Side-chain changes in an antibody against 7,8-dihydroneopterin aldolase

A loop arginine, set between a tyrosine and a leucine, marked the centre of this site on 7,8-dihydroneopterin aldolase from an unclassified Synechococcus. The binder was an antibody Fv. All structures, and all verdicts on whether a change helped binding, were computed rather than measured.

Target sequence: MSQTRLVLRGLSFHAHHGYRPEEALLGARFVVDVELQLALVPQEDDLAHTVDYAQVYEAVREEVTQQRYRLIETLADRIAERLWQSYPQVEALTVRVHKPQAPLPGLFDDVYVEIVRHRSSNS

Starting design: VH: QVQLVQSGAEVKKPGSSVKVSCKASGYTFARYFIHWVRQAPGQGLEWMGEIIAKFGRIDYNQRFKGRVTITADESTSTAYMELSSLRSEDTAVYYCARGDELLPESLDIWGQGTLVTVSS VL: DIVMTQTPLSLSVTPGQPASISCRSSQSVQIDGIFTYLHWYLQKPGQSPQLLIYEASNRYSGVPDRFSGSGSGTDFTLKISRVEAEDVGVYYCMQSFSPLLTFGQGTKLEIK

The two are predicted to dock like this:
């Protein structure tokens, strides 16, 4: 089955999320990826099919920069919830929130959380 | 209406354990921290620990670490606090409270409290 | 541990008169211009604590406007402009700056 997927990758923000006050004080770079899977559109008419990626970007930016969460898991979940409610035409979404500067000992490239949602018949 | 309803009062002997339940209703239980706070008779409030069921994150006041176990059951929207090796100074009212998801975290909804009496 | 010290520990007020409660933290509970990790609770006789003020100065939903909070850094104040009989109870400040949440020792408010 063919599906259309809209991807916003590498959305970078400075924000003050964190479990510890030191993290909240200094802030960090947070990177967000969004993948939206759309239902098939049977005709060229796009009235119900269109997802405006500029609006998706703004929704993500608002959640990341206008709220402050203890956990990046919560941030990812809230981004996912907002997009889920705003775009009922989306069959599945993936949200990743990256915190490359996570306060962990040792060397690493990245730390991220991934939230995946699917439309379900039990919803 | 958001509420937290706790299990009933208990009388325990020293050296035993107690498990207090906290059932949530009126909101998405798993997405919020549940905190445990106790109050000895005529005393102030003492934070014991917290849990968030959706992500499985738990944190304890180190004064209780080793004696306190905090758990949650997402399917029943219920948090639990178990205190072991009970002493007479553990006689207190034990509260559960909901934490705000946003920083700075506050405790906006409280359970009714559970009196645990440890008789010597 | 961040120690929260309240003064006075007991307060007896004539109805209709103002009351003021002080809370001092052993270290700053504020990230200047960003966050204030200080909250106020009232525990009425025989009841659970209830949130009054969050982030030092914001009234929680349903809290009368005679309650106000102020302060910064390590020094915070709760004021009641006109004390009413329903205001009787024990007032606590609490900090959420540390992962270890701590409360003040409480201020008992009574009506004369």
């Amino acid at each position: 089955m063919s599906q259309t997927r809209l991807v916003l990758r590498g959305l970078s923000f400075h924000a003050h999320h964190g479990y510890r006050p030191e993290e909240a004080l200094l802030g960090a770079r947070f990177v967000v990826d969004v993948e939206l899977q759309l239902a098939l559109v049977p005709q060229e008419d796009d009235l119900a099919h269109t997802v405006d990626y500029a609006q998706v970007y703004e929704a993500v930016r608002e959640e990341v920069t206008q709220q402050r969460y203890r956990l990046i898991e919560t941030l990812a979940d809230r981004i996912a919830e907002r997009l889920w409610q705003s775009y009922p035409q989306v069959e599945a979404l993936t949200v990743r929130v990256h915190k490359p500067q996570a306060p962990l000992p040792g060397l690493f490239d990245d730390v991220y959380v991934e939230i995946v949602r699917h439309r379900s018949s039990n919803s | 209406q958001v509420q937290l309803v706790q299990s009933g009062a208990e009388v325990k002997k020293p050296g035993s354990s107690v498990k207090v339940s906290c059932k949530a209703s009126g909101y998405t239980f798993a997405r919020y921290f549940i905190h445990w706070v106790r109050q000895a008779p005529g005393q102030g409030l003492e934070w014991m620990g917290e849990i968030i069921a959706k992500f499985g994150r738990i944190d304890y006041n180190q004064r209780f670490k080793g004696r306190v176990t905090i758990t949650a059951d997402e399917s029943t929207s219920t948090a639990y606090m178990e205190l072991s090796s009970l002493r007479s100074e553990d006689t207190a009212v034990y509260y559960c409270a909901r934490g705000d998801e946003l920083l700075p975290e506050s405790l906006d909804i409280w359970g009714q409290g559970t009196l645990v009496t440890v008789s010597s | 541990d961040i120690v929260m010290t309240q003064t006075p520990l007991s307060l007896s007020v004539t109805p209709g008169q103002p009351a003021s409660i002080s809370c001092r933290s052993s270290q700053s509970v504020q990230i200047d211009g960003i966050f204030t990790y200080l909250h106020w609770y009232l525990q009425k006789p025989g009841q659970s604590p209830q949130l009054l003020i969050y982030e030092a100065s914001n009234r929680y939903s349903g809290v009368p406007d005679r309650f106000s909070g102020s302060g910064s850094g390590t020094d915070f104040t709760l004021k009641i402009s006109r004390v009413e009989a329903e205001d009787v109870g024990v007032y606590y400040c609490m900090q959420s700056f540390s992962p270890l949440l701590t409360f003040g020792q409480g201020t008992k408010l009574e009506i004369k």

Binder residues carry the prefix H: for the heavy chain or L: for the light, and target residues have none. Numbering is sequential along each chain and follows no antibody scheme.

In the starting model, that arginine, R70, formed salt bridges with H:E50 and H:E105 and lay against H:F33. The heavy chain also covered the helix bearing E73, T74, D77, R78 and E81, while the light chain met H16, P21, A24, L25 and R68.

1. The flag on H:R31->L with L:F35->H was a large predicted loss of affinity. H:R31 had formed salt bridges with D77 and E81, and L:F35 had rested against H16, A24 and R68. Leucine cannot pair with acids and histidine is more polar than phenylalanine, but the variant could not be placed reliably, so its contacts were unknown.

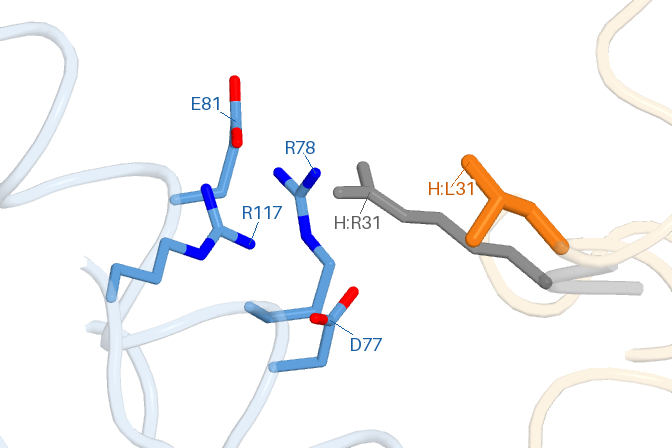
H:R31->L near D77, R78, E81 and R117, with the old side chain gray, the new one orange and target residues blue. Throughout, dashed lines are the polar contacts of just the one model drawn; some don't hold up in repeat predictions, and the text doesn't count them.

2. Against the best design so far, L:I31->L with L:Y37->N was predicted to make a far poorer binder. L:I31 had lain against A24 and L25, while L:Y37 only grazed A24. No trustworthy arrangement of the complex emerged. Altered branching, the missing ring or both may have spoiled the fit.

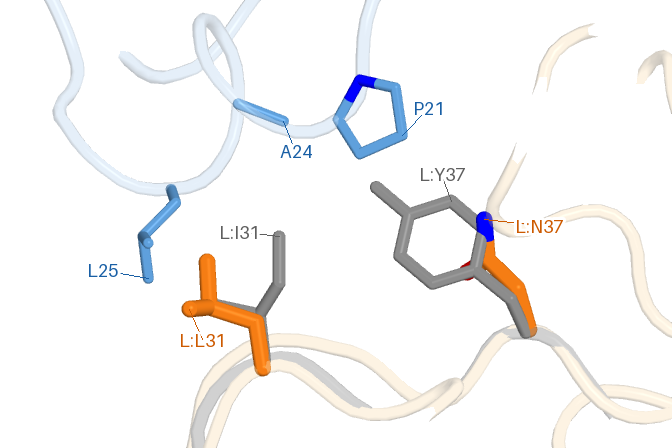
L:I31->L and L:Y37->N, overlaid on the earlier pose beside P21, A24 and L25.

3. If the binder took on H:E101->Q, its engagement was expected to be impaired. The glutamate had packed against T74 and paired with R78, whereas the neutral glutamine only brushed Y69. Giving up both contacts with so little in return probably explained the loss.

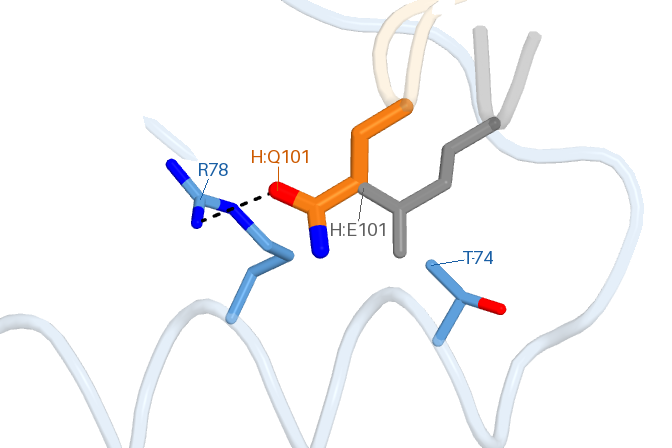
H:E101->Q beside T74 and R78.

4. The modelled interaction of the variant with H:R31->P and H:F55->D suffered badly. The model gave no dependable placement. Proline removed the charge that had paired with D77 and E81, and aspartate put an acid where a ring had covered E73, T74 and D77, inviting repulsion. Either could have been responsible.

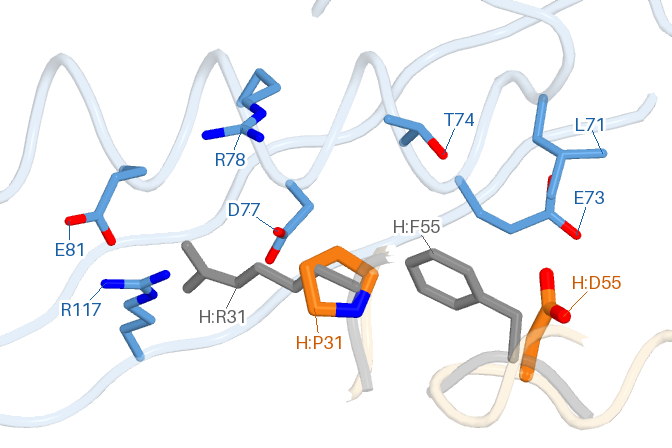
H:R31->P and H:F55->D, overlaid on the earlier pose near E73, T74, D77 and E81.

5. H:P104->Q was flagged as a predicted gain in affinity and was carried forward. The proline had made no lasting contact, and the glutamine merely skimmed R68. Nearby, H:E101 gained packing against Y69 and H:L102 against R78, while H:L103 lost its hold on R68. Removing the rigid proline may have let this loop, CDR-H3, settle differently.

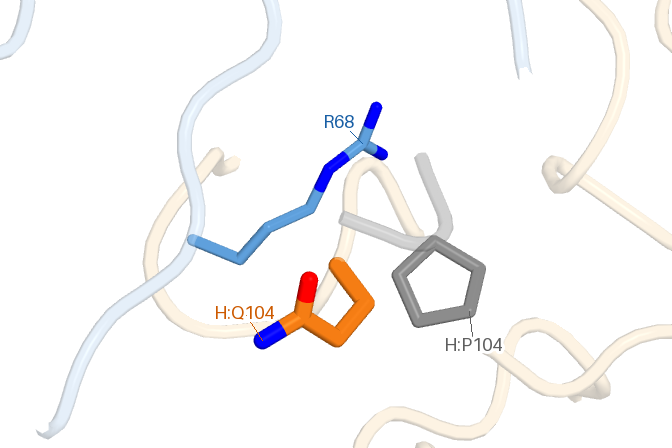
H:P104->Q beside R68.

6. Compared with the best design so far, H:I52->L was predicted to leave binding about unchanged, and it was not kept. Isoleucine had lightly touched L71, and leucine made similarly faint contact with L71 and T74. Some contacts disappeared elsewhere, including the salt bridge from H:E105 to R70, without an evident cost.

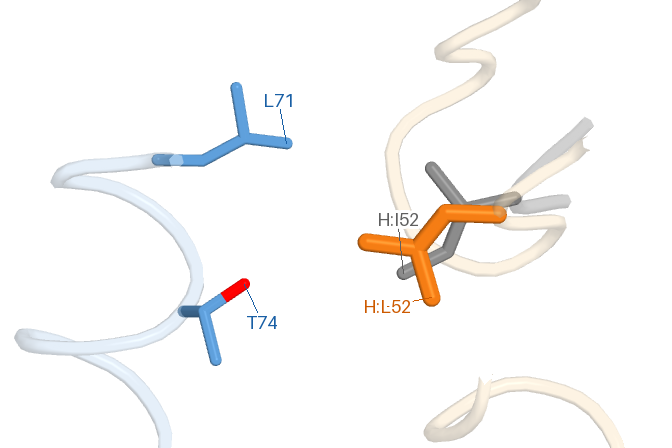
H:I52->L beside L71 and T74.

7. With L:F35->H alone, engagement was expected to weaken. In the best design so far the phenylalanine lay against Q67 and R68, but histidine scarcely reached R68. The neighbouring light-chain contacts reshuffled without making up the difference, suggesting that this surface suited the larger, nonpolar ring.

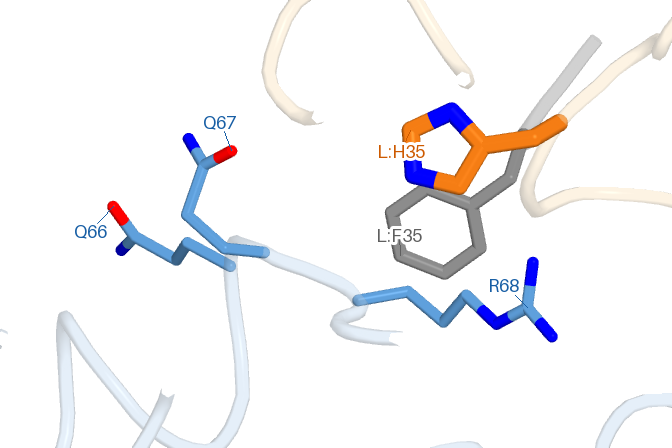
L:F35->H beside Q66, Q67 and R68.

8. The computed interaction of the variant with H:R57->V and L:Y37->W was essentially unaffected, and neither change was kept. Valine packed against L71 where arginine had leaned on Y19. Tryptophan covered A24 and R68 but lacked the tyrosine's hydrogen bond to R68. Gains and losses may have cancelled.

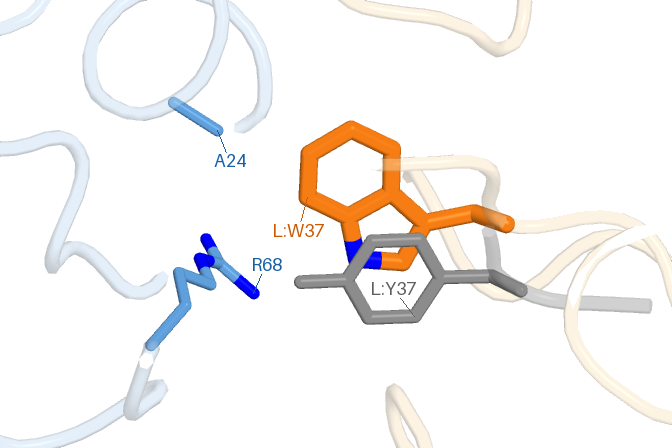
L:Y37->W beside A24 and R68.

9. The flag on L:F35->H with L:F97->S was a predicted loss of affinity. Histidine again gave up the packing against Q67 and R68, and serine hardly reached P21 where a ring had covered P21 and L25. Reduced nonpolar contact was a plausible cause, although this round did not isolate the serine's share.

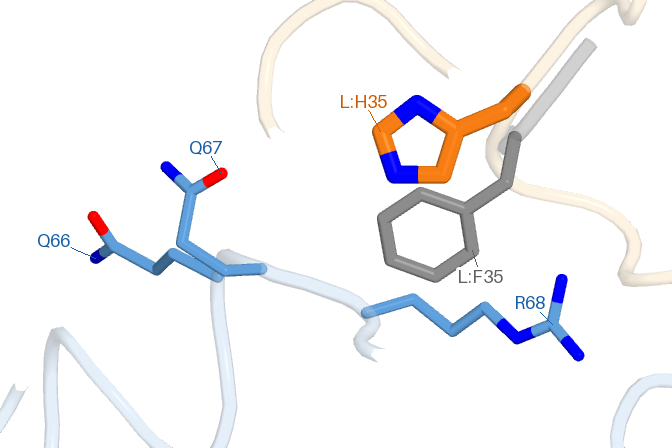
L:F35->H with Q66, Q67 and R68.

10. Against the best design so far, H:R57->H with L:Y37->F was predicted to make a better binder, and both were carried forward. Histidine kept the contact with Y19 and added L71. Phenylalanine stayed against R68 without the hydroxyl's hydrogen bond, and H:E101 gained hydrogen bonds to T74 and the L71 backbone. A compact ring spanning Y19 and L71 may have helped, but neither change was tested alone.

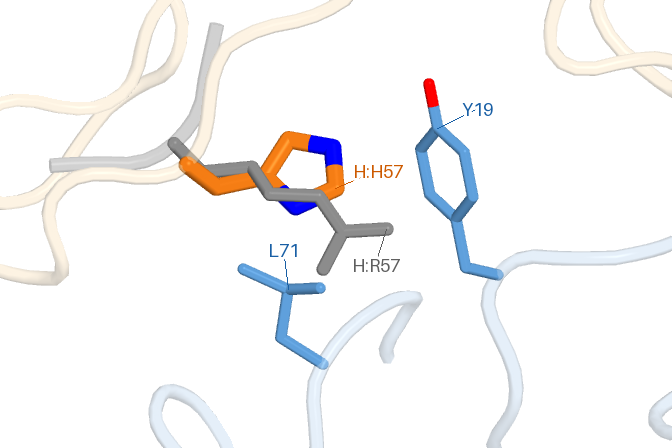
H:R57->H beside Y19 and L71.

11. If the binder took on H:E101->P and H:L102->G, its engagement was expected to be preserved. Proline traded the glutamate's hydrogen bonds for packing against Y69 and T74. Glycine lost the leucine's packing against Q67, Y69 and R78 but bonded to Q67 through its backbone. A new salt bridge from H:D100 to R78 and hydrogen bonds from H:Q104 may have compensated. The pair was not kept.

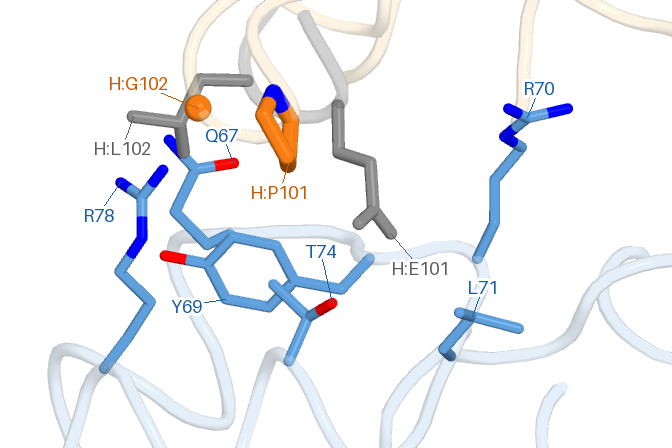
H:E101->P and H:L102->G near Q67, Y69, T74 and R78.

12. The modelled interaction of the variant with H:Q104->E and L:D32->F suffered. Glutamate, like glutamine, only grazed R68 and formed no salt bridge. Phenylalanine pressed against H16, which aspartate had hardly reached. Meanwhile H:F33 and H:E101 lost their packing against R70, so a gain at the rim may have been outweighed at the centre.

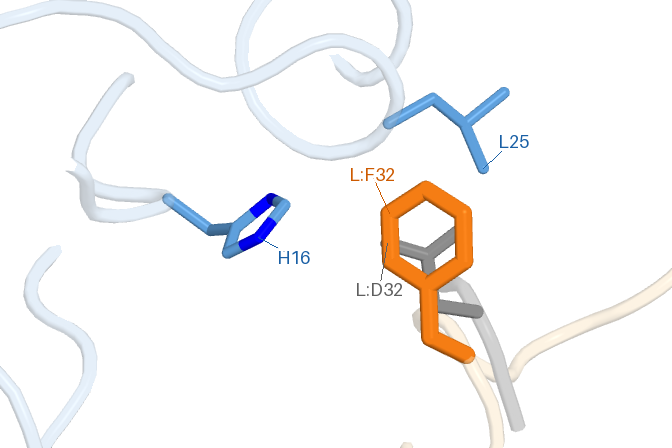
L:D32->F beside H16 and L25.

13. H:R31->Y with H:I52->R was flagged as a large predicted drop in affinity. Tyrosine surrendered the salt bridges to D77 and E81, keeping only a faint touch on D77. The new arginine hydrogen-bonded to T74, which isoleucine had just brushed, but H:F55 came away from T74 and H:F33 from R70. Lost charge pairing and crowding were both plausible causes.

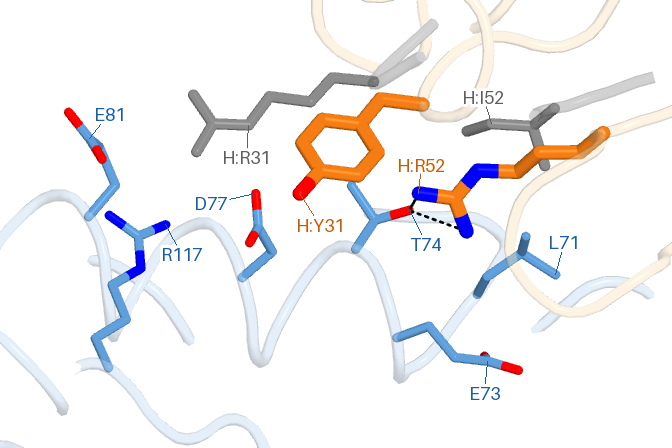
H:R31->Y and H:I52->R near L71, T74, D77 and E81.

14. Relative to the best design so far, H:K54->N with H:E101->N was predicted to leave binding much the same, and neither was kept. H:N54 lost the lysine's salt bridge to D77. H:N101 exchanged hydrogen bonds to R70, L71 and T74 for a bond to R78, and packed against Y69 and T74. New hydrogen bonds from H:Y32 and H:Q104 perhaps offset the losses.

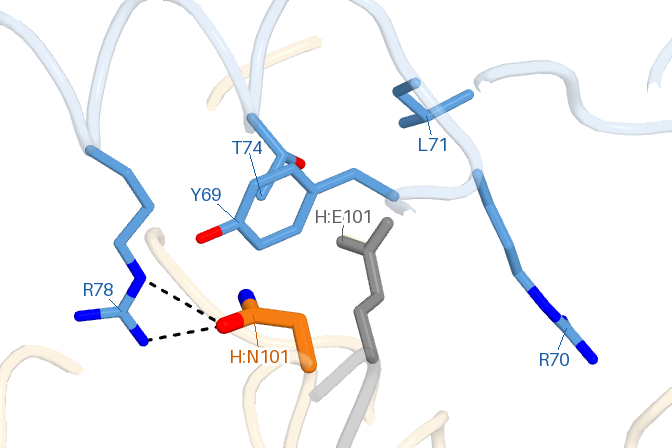
H:E101->N near Y69, R70, L71, T74 and R78.

15. With H:F55->H and H:E105->Y, engagement was expected to be severely impaired. Histidine retained only E73 from the phenylalanine's footprint on E73, T74 and D77. Tyrosine still lay against R70 and bonded to its backbone, but could not replace the salt bridge. That bridge had vanished harmlessly in rounds 6 and 14, so its loss alone seemed an insufficient explanation.

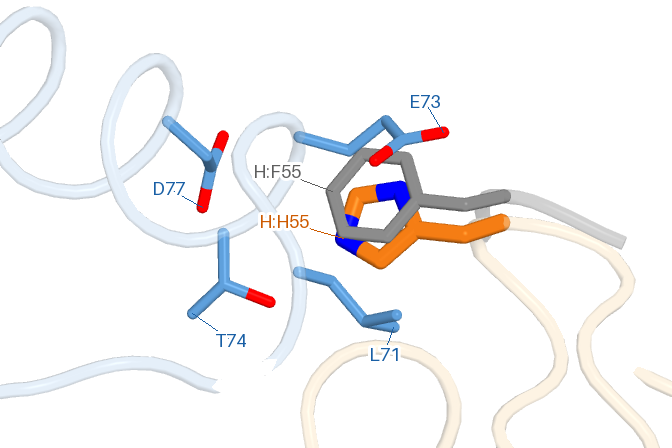
H:F55->H beside L71, E73, T74 and D77.

16. The computed interaction of the variant with H:E101->D and H:L102->R benefited, and both changes were carried forward. The shorter acid gave up its hydrogen bonds to R70, L71 and T74, packed against Y69 and formed a salt bridge with R78. Arginine kept the leucine's contact with Q67, hydrogen-bonded to Y69 and reached E63 for a new salt bridge. Together they appeared to complement the opposite charges on this part of the target.

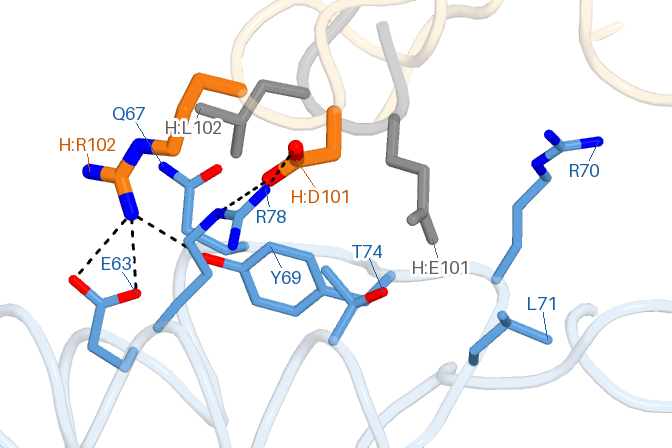
H:E101->D and H:L102->R near E63, Q67, Y69 and R78.

17. The flag on H:D101->P with L:F37->L was little predicted effect on affinity, and the pair was not kept. Proline lost the salt bridge to R78 but packed against Y69 and T74 and made a backbone hydrogen bond to Q67. Leucine only skimmed R68, where the ring had rested. New hydrogen bonds from H:R102 and H:Q104 may have restored the balance.

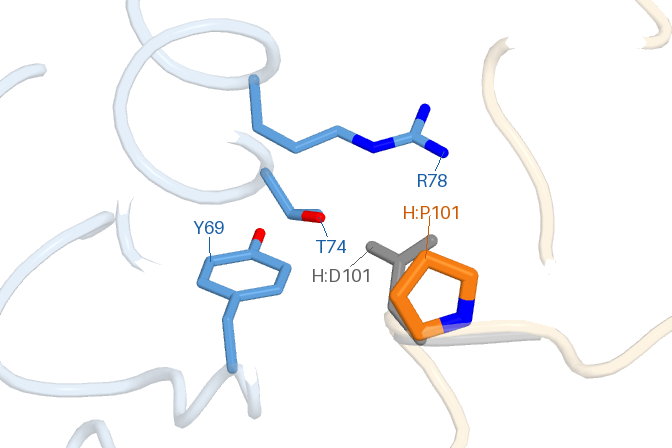
H:D101->P beside Y69, T74 and R78.

The best design overall came from round 16 and was predicted to bind far better than the start, with a confidently modelled interface. It carried H:R57->H, H:E101->D, H:L102->R, H:P104->Q and L:Y37->F.

Final design: VH: QVQLVQSGAEVKKPGSSVKVSCKASGYTFARYFIHWVRQAPGQGLEWMGEIIAKFGHIDYNQRFKGRVTITADESTSTAYMELSSLRSEDTAVYYCARGDDRLQESLDIWGQGTLVTVSS VL: DIVMTQTPLSLSVTPGQPASISCRSSQSVQIDGIFTFLHWYLQKPGQSPQLLIYEASNRYSGVPDRFSGSGSGTDFTLKISRVEAEDVGVYYCMQSFSPLLTFGQGTKLEIK

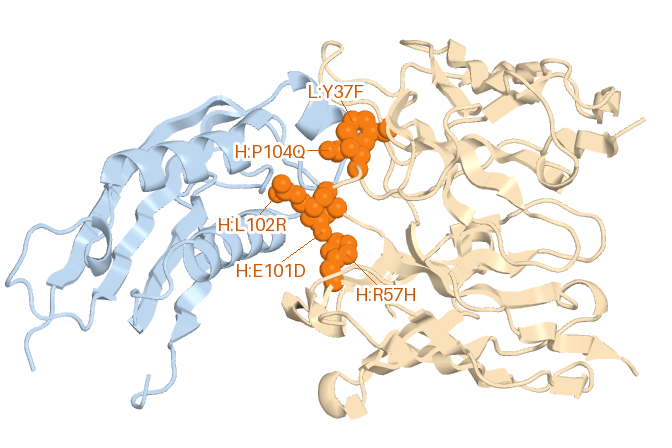
The final complex, with the target pale blue, the binder pale orange and side chains that differ from the start as orange spheres.

For this target, the predictions favored a binder that matched a patchwork of charges. Acids at H:50 and H:105 faced R70, and an acid at H:101 faced R78. Arginine at H:31 met D77 and E81, and arginine at H:102 met E63. Rings supplied much of the packing: H:F33 against R70 and L71, H:F55 along the helix, H:H57 across Y19 and L71, L:F35 and L:F37 around R68, and L:F97 over P21 and L25.

CDR-H3 offered room for change. Glutamine was favored over proline at H:104. Position H:101 tolerated proline or asparagine in paired changes where neighbours gained contacts, though glutamine alone fared worse.

The predictions argued most directly against that glutamine and against histidine at L:35. Every variant that replaced H:R31 or H:F55 was also predicted to bind far more weakly, as was the pairing of L:I31->L with L:Y37->N. Because those changes always came in pairs, the blame remained uncertain, but the cautious choice was to keep a positive charge at H:31, isoleucine at L:31 and aromatic rings at H:55 and L:37.